The target is a PABS domain-containing protein from Actinomycetes, possibly a single domain of it.

Target sequence: MDSLDPSTERDLATQALARHDRPRTVLVGGLGLGFTTRAVLADPRVEHVDVVELSAPLVRWARAGLVAELAGLEEERCRLHVADVADVLTGGHEPPGPWDLVLLDVDNGPGFLVHAENADLYRVPGLARARDALEPGGVLVVWSSHVAPDLHAHLQDVAAPGETVAEVPIRVRRDGRSFTYALYVLHRGAAA

Starting minibinder sequence: MSEKAKKIIERLISLIEYLMEAIEEIANSGNHSPESKEKIEDRLELIMILAYFIRRLLRREEEQ

This is the structural model for those sequences.
């Protein structure tokens, strides 16, 4: 087991991909160092990935190959977009949905250091828009660096009758120390 | 700290150093145009982002 590296971002991707039989289209909120996106692109079922990143300079540098971890990430199946993911999820900004998978990180990435954090994304109205951006049968996965009861409750409020919300805590141990991060999974119902 | 994380952090530090040198060159040029200011701002934003990535990598190693 190698959970010491950027494996938690790979866990977001692998957990989401495992929960959908045919994940053709994927929205990734935040570019980071590209670990989530690369893990998604490694699945041959995936036909298209939209990555939404708030920092225009980060996207420009990724495209220019100036950040080694991001080099070559934008290819035939992957598009980078400079936008607030909240605006994309409402349909107020390109790219258009819906998606089979929507992958979000509670930290919203480092753009919050330069641009105002959109705190409403992880409250009921924002999460409802994320749910509505899914294809029928689609899956929303939100990564959190810690167990987040408020996020869990908000997702339960957003879920339609019969839809499920799961908390997937992941305990990591090393040298007698342990910590827990969590994935929050909402499975949108199939079309009636 | 894993060897992979150390390698990534080393690369990020080198990129920050490159960005700081680029800012210094622009600042020393005497060019005060809006374009020069924008270049400095972009590089500052990237420095903050790269520092955030290093900090996050260090926290994950600490948590493990």
């Amino acid at each position: 087991m190698d959970s010491l590296d950027p494996s938690t971002e790979r866990d977001l991707a692998t957990q989401a991909l495992a929960r959908h039989d045919r994940p053709r289209t994927v929205l990734v909120g935040g570019l980071g160092l590209g670990f989530t996106t690369r893990a998604v692109l490694a699945d041959p079922r995936v036909e298209h990935v939209d990555v939404v990143e708030l920092s225009a300079p980060l996207v420009r540098w990724a495209r220019a190959g100036l950040v080694a971890e991001l080099a070559g990430l934008e290819e035939e199946r992957c598009r980078l977009h400079v936008a607030d993911v909240a605006d994309v999820l409402t349909g107020g900004h390109e790219p258009p949905g819906p998606w089979d998978l929507v992958l979000l990180d509670v930290d919203n990435g480092p753009g919050f250091l330069v641009h105002a954090e959109n705190a409403d994304l992880y409250r009921v109205p924002g999460l409802a828009r994320a749910r509505d951006a899914l294809e029928p049968g689609g899956v929303l996965v939100v990564w959190s660096s810690h167990v987040a009861p408020d996020l869990h409750a908000h997702l339960q409020d957003v879920a339609a009758p019969g839809e499920t919300v799961a908390e997937v805590p992941i305990r990591v141990r090393r040298d007698g120390r342990s910590f827990t991060y969590a994935l929050y999974v909402l499975h949108r119902g199939a079309a009636a | 700290m894993s060897e992979k994380a150390k390698k990534i952090i080393e690369r990020l530090i080198s990129l920050i150093e490159y960005l700081m040198e680029a800012i210094e060159e622009i600042a020393n040029s005497g060019n005060h145009s809006p374009e020069s200011k924008e270049k400095i701002e972009d590089r500052l934003e990237l420095i903050m982002i790269l520092a955030y990535f290093i900090r996050r990598l260090l926290r994950r190693e600490e948590e493990q």

All structures and binding outcomes here come from computer prediction, not from measurement.

What happens when the starting binder receives glutamate in place of Met1, alanine in place of Ile8 and leucine in place of Phe53?

Result: A large predicted loss, so the starting design remains the reference. Originally, Ile8 in the first helix rests against target Glu69, Phe53 in the second covers target Gly32, Leu33, Leu58 and Pro110, and Met1 only grazes the target. The variant cannot be placed reliably. Shrinking two hydrophobic side chains together may remove too much contact surface.

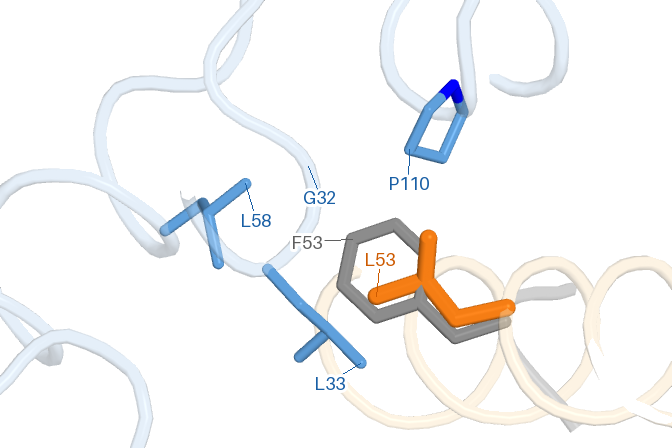
Leucine in place of binder Phe53 beside target Gly32, Leu33, Leu58 and Pro110, with the old side chain gray, the new one orange and target residues blue. In every panel, a dashed line is a polar contact in that particular model; the text counts only contacts that most of the models share.

How does the binder fare with leucine in place of Lys4 and isoleucine in place of Leu12?

Result: Predicted binding is reduced, and neither change is kept. In the reference, Lys4 brushes target Pro6 and Leu12 meets target Leu33. The variant's position is uncertain, so the cause is unclear, though isoleucine branches closer to the backbone and may fit less well.

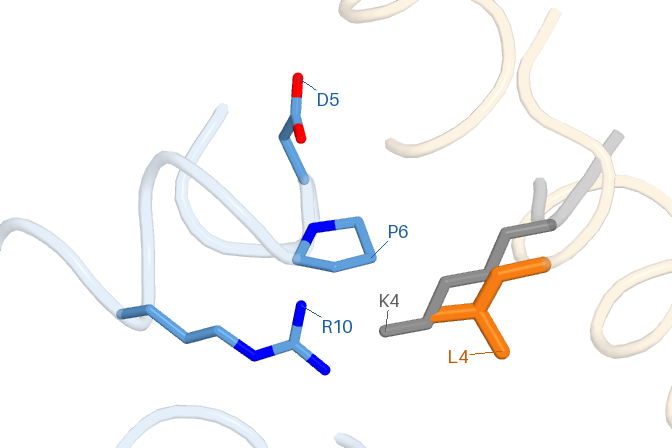
Leucine in place of binder Lys4, with target Asp5, Pro6 and Arg10.

What about lysine in place of Glu3, valine in place of Ala5 and phenylalanine in place of Arg60?

Result: The modelled interface improves, and this becomes the reference. Positions 3 and 5 have no consistent target contact before or after. Binder position 60 trades a salt bridge with target Glu9 for contacts with target Thr8, Trp143 and Ser145. The binder shifts, bringing its Leu57 and Glu61 against target Pro6, while its tail gives up contacts with target Arg174 and Phe179. An aromatic ring beside tryptophan plausibly helps, although no variant tests it alone.

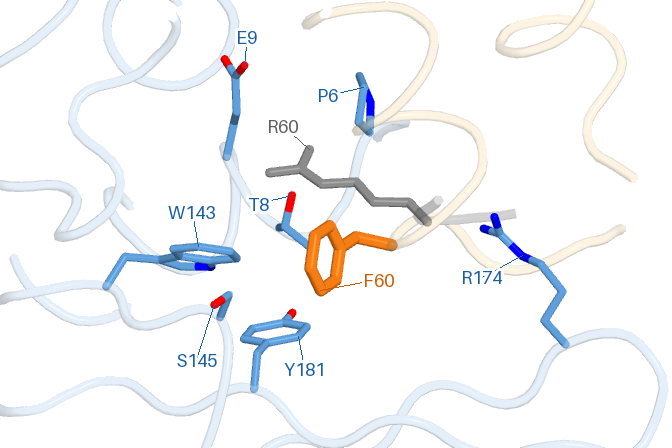
Phenylalanine in place of binder Arg60, with target Thr8, Glu9, Trp143 and Ser145.

What follows from glycine in place of Tyr18 and tyrosine in place of Arg56?

Result: Predicted binding is essentially unchanged, and the reference stands. Glycine loses the contact Tyr18 makes with target Trp61. Tyr56 gives up arginine's salt bridge with target Asp105, but stays against Trp143, touches Glu9 and hydrogen-bonds to Thr8. The new contacts may offset the old, or the old may matter little.

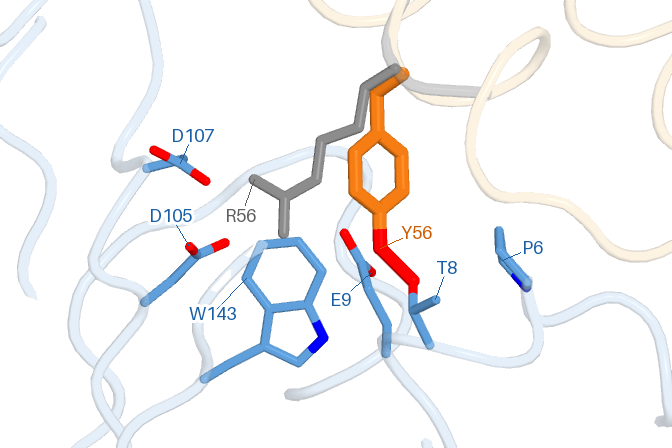
Tyrosine in place of binder Arg56, with target Thr8, Glu9, Asp105 and Trp143.

Where do leucine in place of Phe53 and aspartate in place of Glu61 lead?

Result: There is no clear predicted gain or loss, and neither is adopted. Leucine reaches target Gly32 and Leu33, as the ring now does. The shorter Asp61 loses contact with target Pro6 and hydrogen bonds to Ser7 and Thr8, keeping its backbone bond to Arg174. Those lost contacts appear dispensable. Leu53 being tolerated here also suggests that it does not by itself explain the first step.

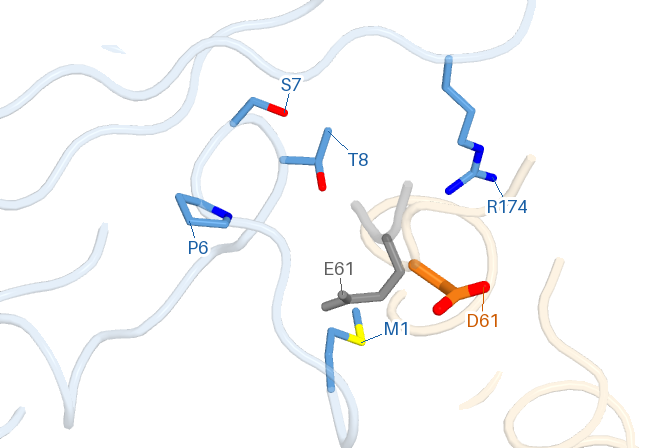
Aspartate in place of binder Glu61, with target Pro6, Ser7, Thr8 and Arg174.

What is the effect of threonine in place of Ser2 and valine in place of Leu57?

Result: The modelled interface deteriorates, so both are dropped. Position 2 stays clear of the target. Leu57 spans target Pro6 and Leu33, whereas valine reaches only Pro6, and binder Ile8 moves from target Glu69 to Pro6. Valine's shorter reach and weaker preference for helices could both contribute.

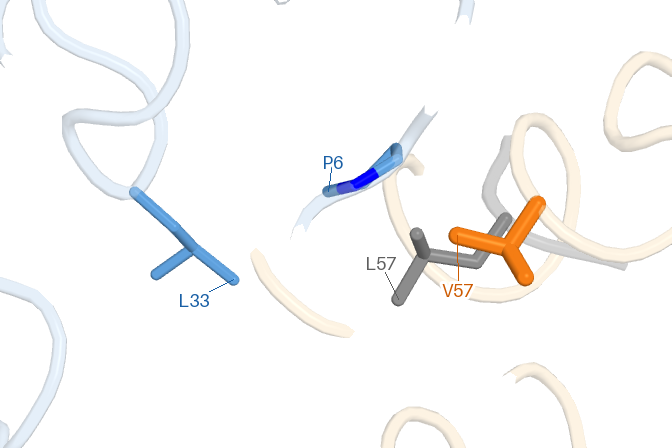
Valine in place of binder Leu57, with target Pro6 and Leu33.

How does the design respond to phenylalanine in place of Tyr52 and lysine in place of Gln64?

Result: A predicted gain, and both changes enter the reference. Tyr52 lies against target Gly109 and Pro110, and phenylalanine adds Asn108. Position 64 has no lasting contact either way. Binder Lys4 also meets target Asp5, while binder Val5 and Ile8 meet Pro6. Without its hydroxyl, the ring may settle better against the loop, though the added positive charge could also play a part.

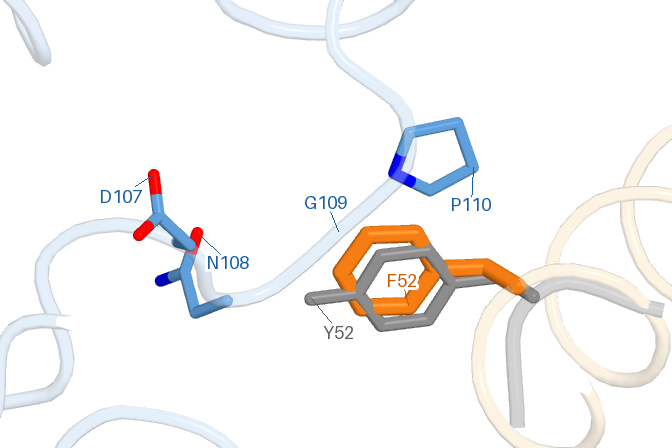
Phenylalanine in place of binder Tyr52, with target Asn108, Gly109 and Pro110.

What comes of aspartate in place of Asn31, histidine in place of Phe53 and proline in place of Glu62?

Result: Predicted binding stays about level, and the reference is retained. Position 31 lies away from the target, and position 62 only skims it, near Val172, with either residue. Histidine keeps the contacts with target Gly32 and Leu33, suggesting that this spot can accept a smaller, more polar ring.

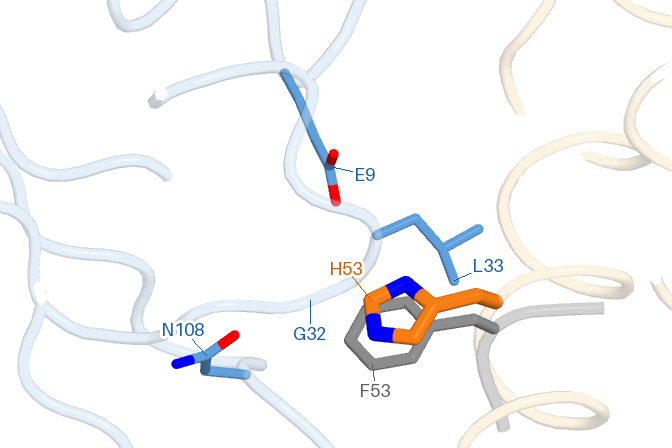
Histidine in place of binder Phe53, with target Gly32 and Leu33.

And valine in place of Ile8, together with histidine in place of Phe53?

Result: This step brings a predicted loss and is set aside. His53 again holds target Gly32 and Leu33. Ile8 touches target Pro6, Phe35 and Glu69, but valine retains only Glu69, and binder Lys4 and Val5 lose their contacts too. Since histidine is tolerated in the previous step, the shorter side chain at position 8 is the likelier cause.

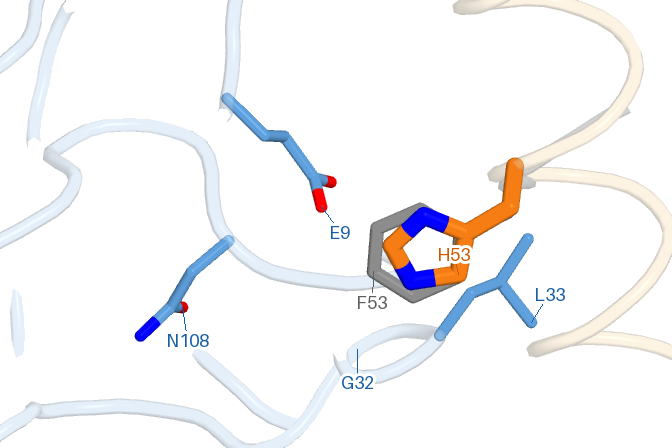
Histidine in place of binder Phe53, with target Glu9, Gly32, Leu33 and Asn108.

What if the binder carries tryptophan in place of Leu15, glutamine in place of Asp42 and lysine in place of Phe52?

Result: Predicted binding is sharply reduced, leaving the reference as it is. There, Leu15 touches target Val67, Asp42 forms a salt bridge with target Arg60, and Phe52 covers the target loop from Asn108 to Pro110. No dependable arrangement emerges for the variant. Added bulk, a lost charge pair and a lost ring are all possible causes.

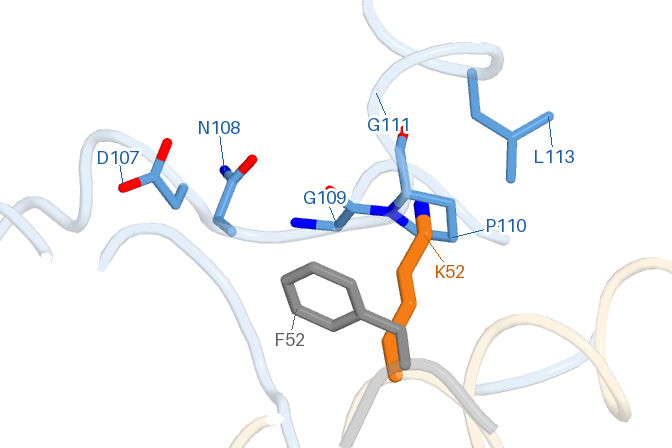
Lysine in place of binder Phe52, drawn in the reference's pose with target Asn108, Gly109 and Pro110.

What do lysine in place of Leu19 and proline in place of Glu45 do?

Result: The modelled interface deteriorates badly, and both are discarded. In the reference, Leu19 leans on target Trp61, while Glu45 hydrogen-bonds to target Ser55 and touches Pro57 and Leu113. The variant has no trustworthy placement. Proline cannot make that hydrogen bond and probably distorts the second helix, and lysine brings charge to a hydrophobic contact.

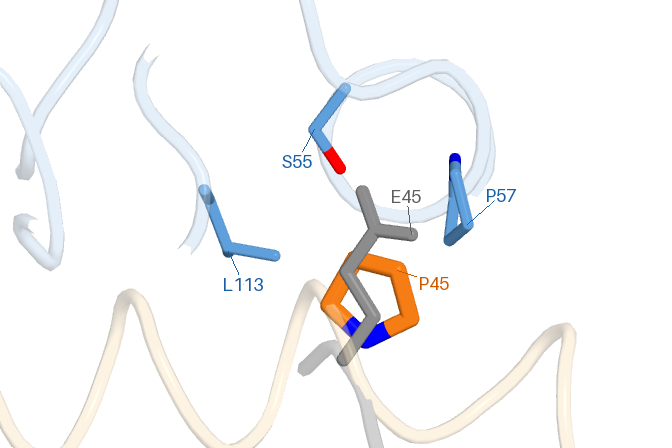
Proline in place of binder Glu45, drawn in the reference's pose with target Ser55, Pro57 and Leu113.

How do threonine in place of Ile8 and alanine in place of Asp42 turn out?

Result: The predicted loss is large, and the reference holds. Ile8 normally meets target Pro6, Phe35 and Glu69, and Asp42 sits by target Pro57 and pairs with target Arg60. The variant's contacts are too uncertain to read. Threonine is smaller and more polar than isoleucine, and alanine cannot form a salt bridge, so either may be responsible.

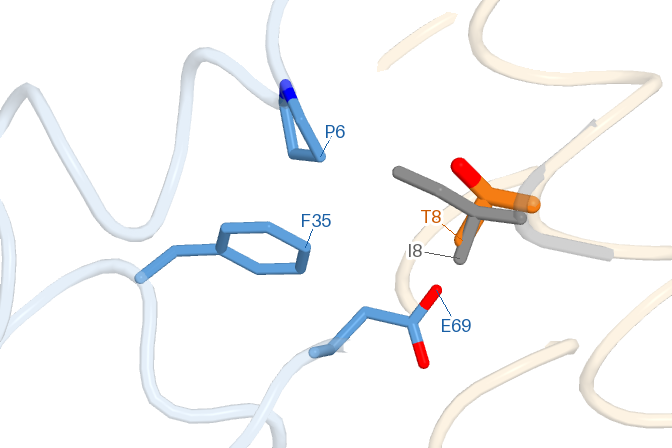
Threonine in place of binder Ile8, drawn in the reference's pose with target Pro6, Phe35 and Glu69.

What is the outcome with phenylalanine in place of Leu15 and leucine in place of Phe53?

Result: Predicted binding is reduced, and the pair is not kept. Phe15 adds target Trp61 to leucine's contact with Val67, and Leu53 still meets target Gly32 and Leu33. However, binder Lys4 loses its salt bridge with target Asp5, and binder Val5 leaves Pro6. Because Leu53 is tolerated in an earlier step, the bulkier residue at position 15 may be nudging the first helix aside.

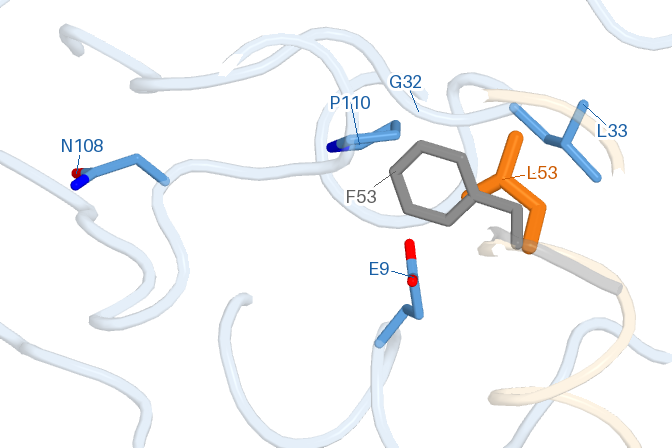
Leucine in place of binder Phe53, with target Gly32, Leu33 and Pro110.

What happens with threonine in place of Phe52 and glutamine in place of Lys64?

Result: A predicted loss, so the reference carries on. Threonine hardly reaches target Gly109 and Pro110 and misses Asn108, all of which the ring covers. Binder Lys4 and Val5 lose their contacts as well. Position 64 remains free of the target, which points to the missing ring as the more probable cause.

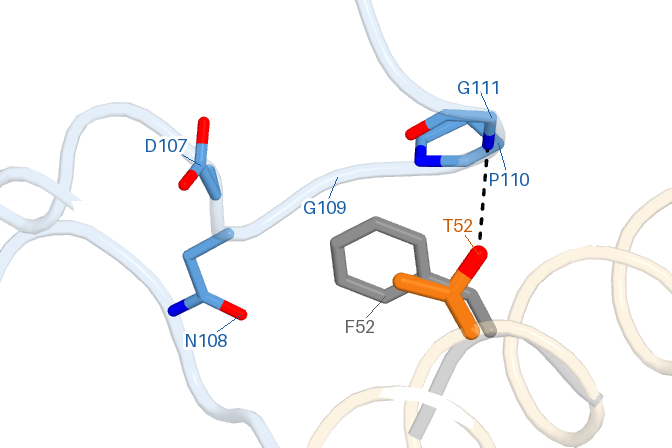
Threonine in place of binder Phe52, with target Asn108, Gly109 and Pro110.

What about alanine in place of Leu19 and phenylalanine in place of Leu50?

Result: Predicted binding is greatly improved, and the variant becomes the reference. Ala19 keeps just a trace of leucine's contact with target Trp61. Leu50 has no consistent target contact, but phenylalanine reaches both Leu58 and Trp61. Binder Ile49 leaves target Leu58, and binder Val5 and Ile8 leave Pro6. The small alanine may make room for the ring to fill this hydrophobic patch, though neither change is tested separately.

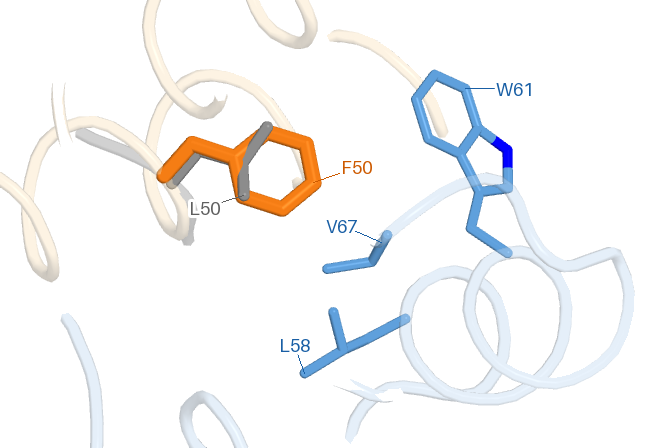
Phenylalanine in place of binder Leu50, with target Leu58, Trp61 and Val67.

The best design overall is this last one, with a confidently modelled interface and a large predicted gain over the start. It carries forward Lys3, Val5, Ala19, Phe50, Phe52, Phe60 and Lys64.

Final sequence: MSKKVKKIIERLISLIEYAMEAIEEIANSGNHSPESKEKIEDRLELIMIFAFFIRRLLRFEEEK

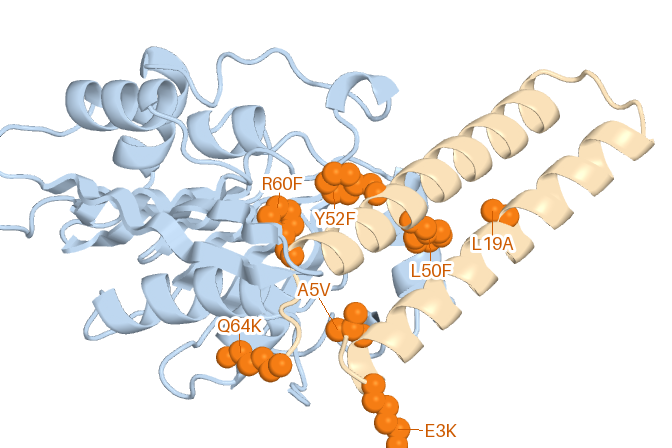
The final complex, with the target pale blue, the binder pale orange and side chains that differ from the start as orange spheres.

What does this target want from a binder?

The predictions favor aromatic rings along the binder's second helix: Phe50 against target Leu58 and Trp61, paired with a small residue at binder position 19; Phe52 on the target's Asn108 to Pro110 loop; and Phe60 beside target Thr8 and Trp143. They also favor keeping the binder's aliphatic Ile8, Leu12, Leu15 and Leu57, along with Asp42 opposite target Arg60 and Glu45 near target Ser55. Binder Leu46 and Ile49 add hydrophobic contact and Arg11 pairs with target Glu69, but these three are untested. Binder positions 18, 53, 56 and 61 appear more forgiving.

The predictions argue against smaller side chains at binder positions 8 and 57, aromatic bulk at 15, removing the charge at 42, proline at 45, and lysine or threonine at 52. Because every step combines changes, each of these preferences is an inference.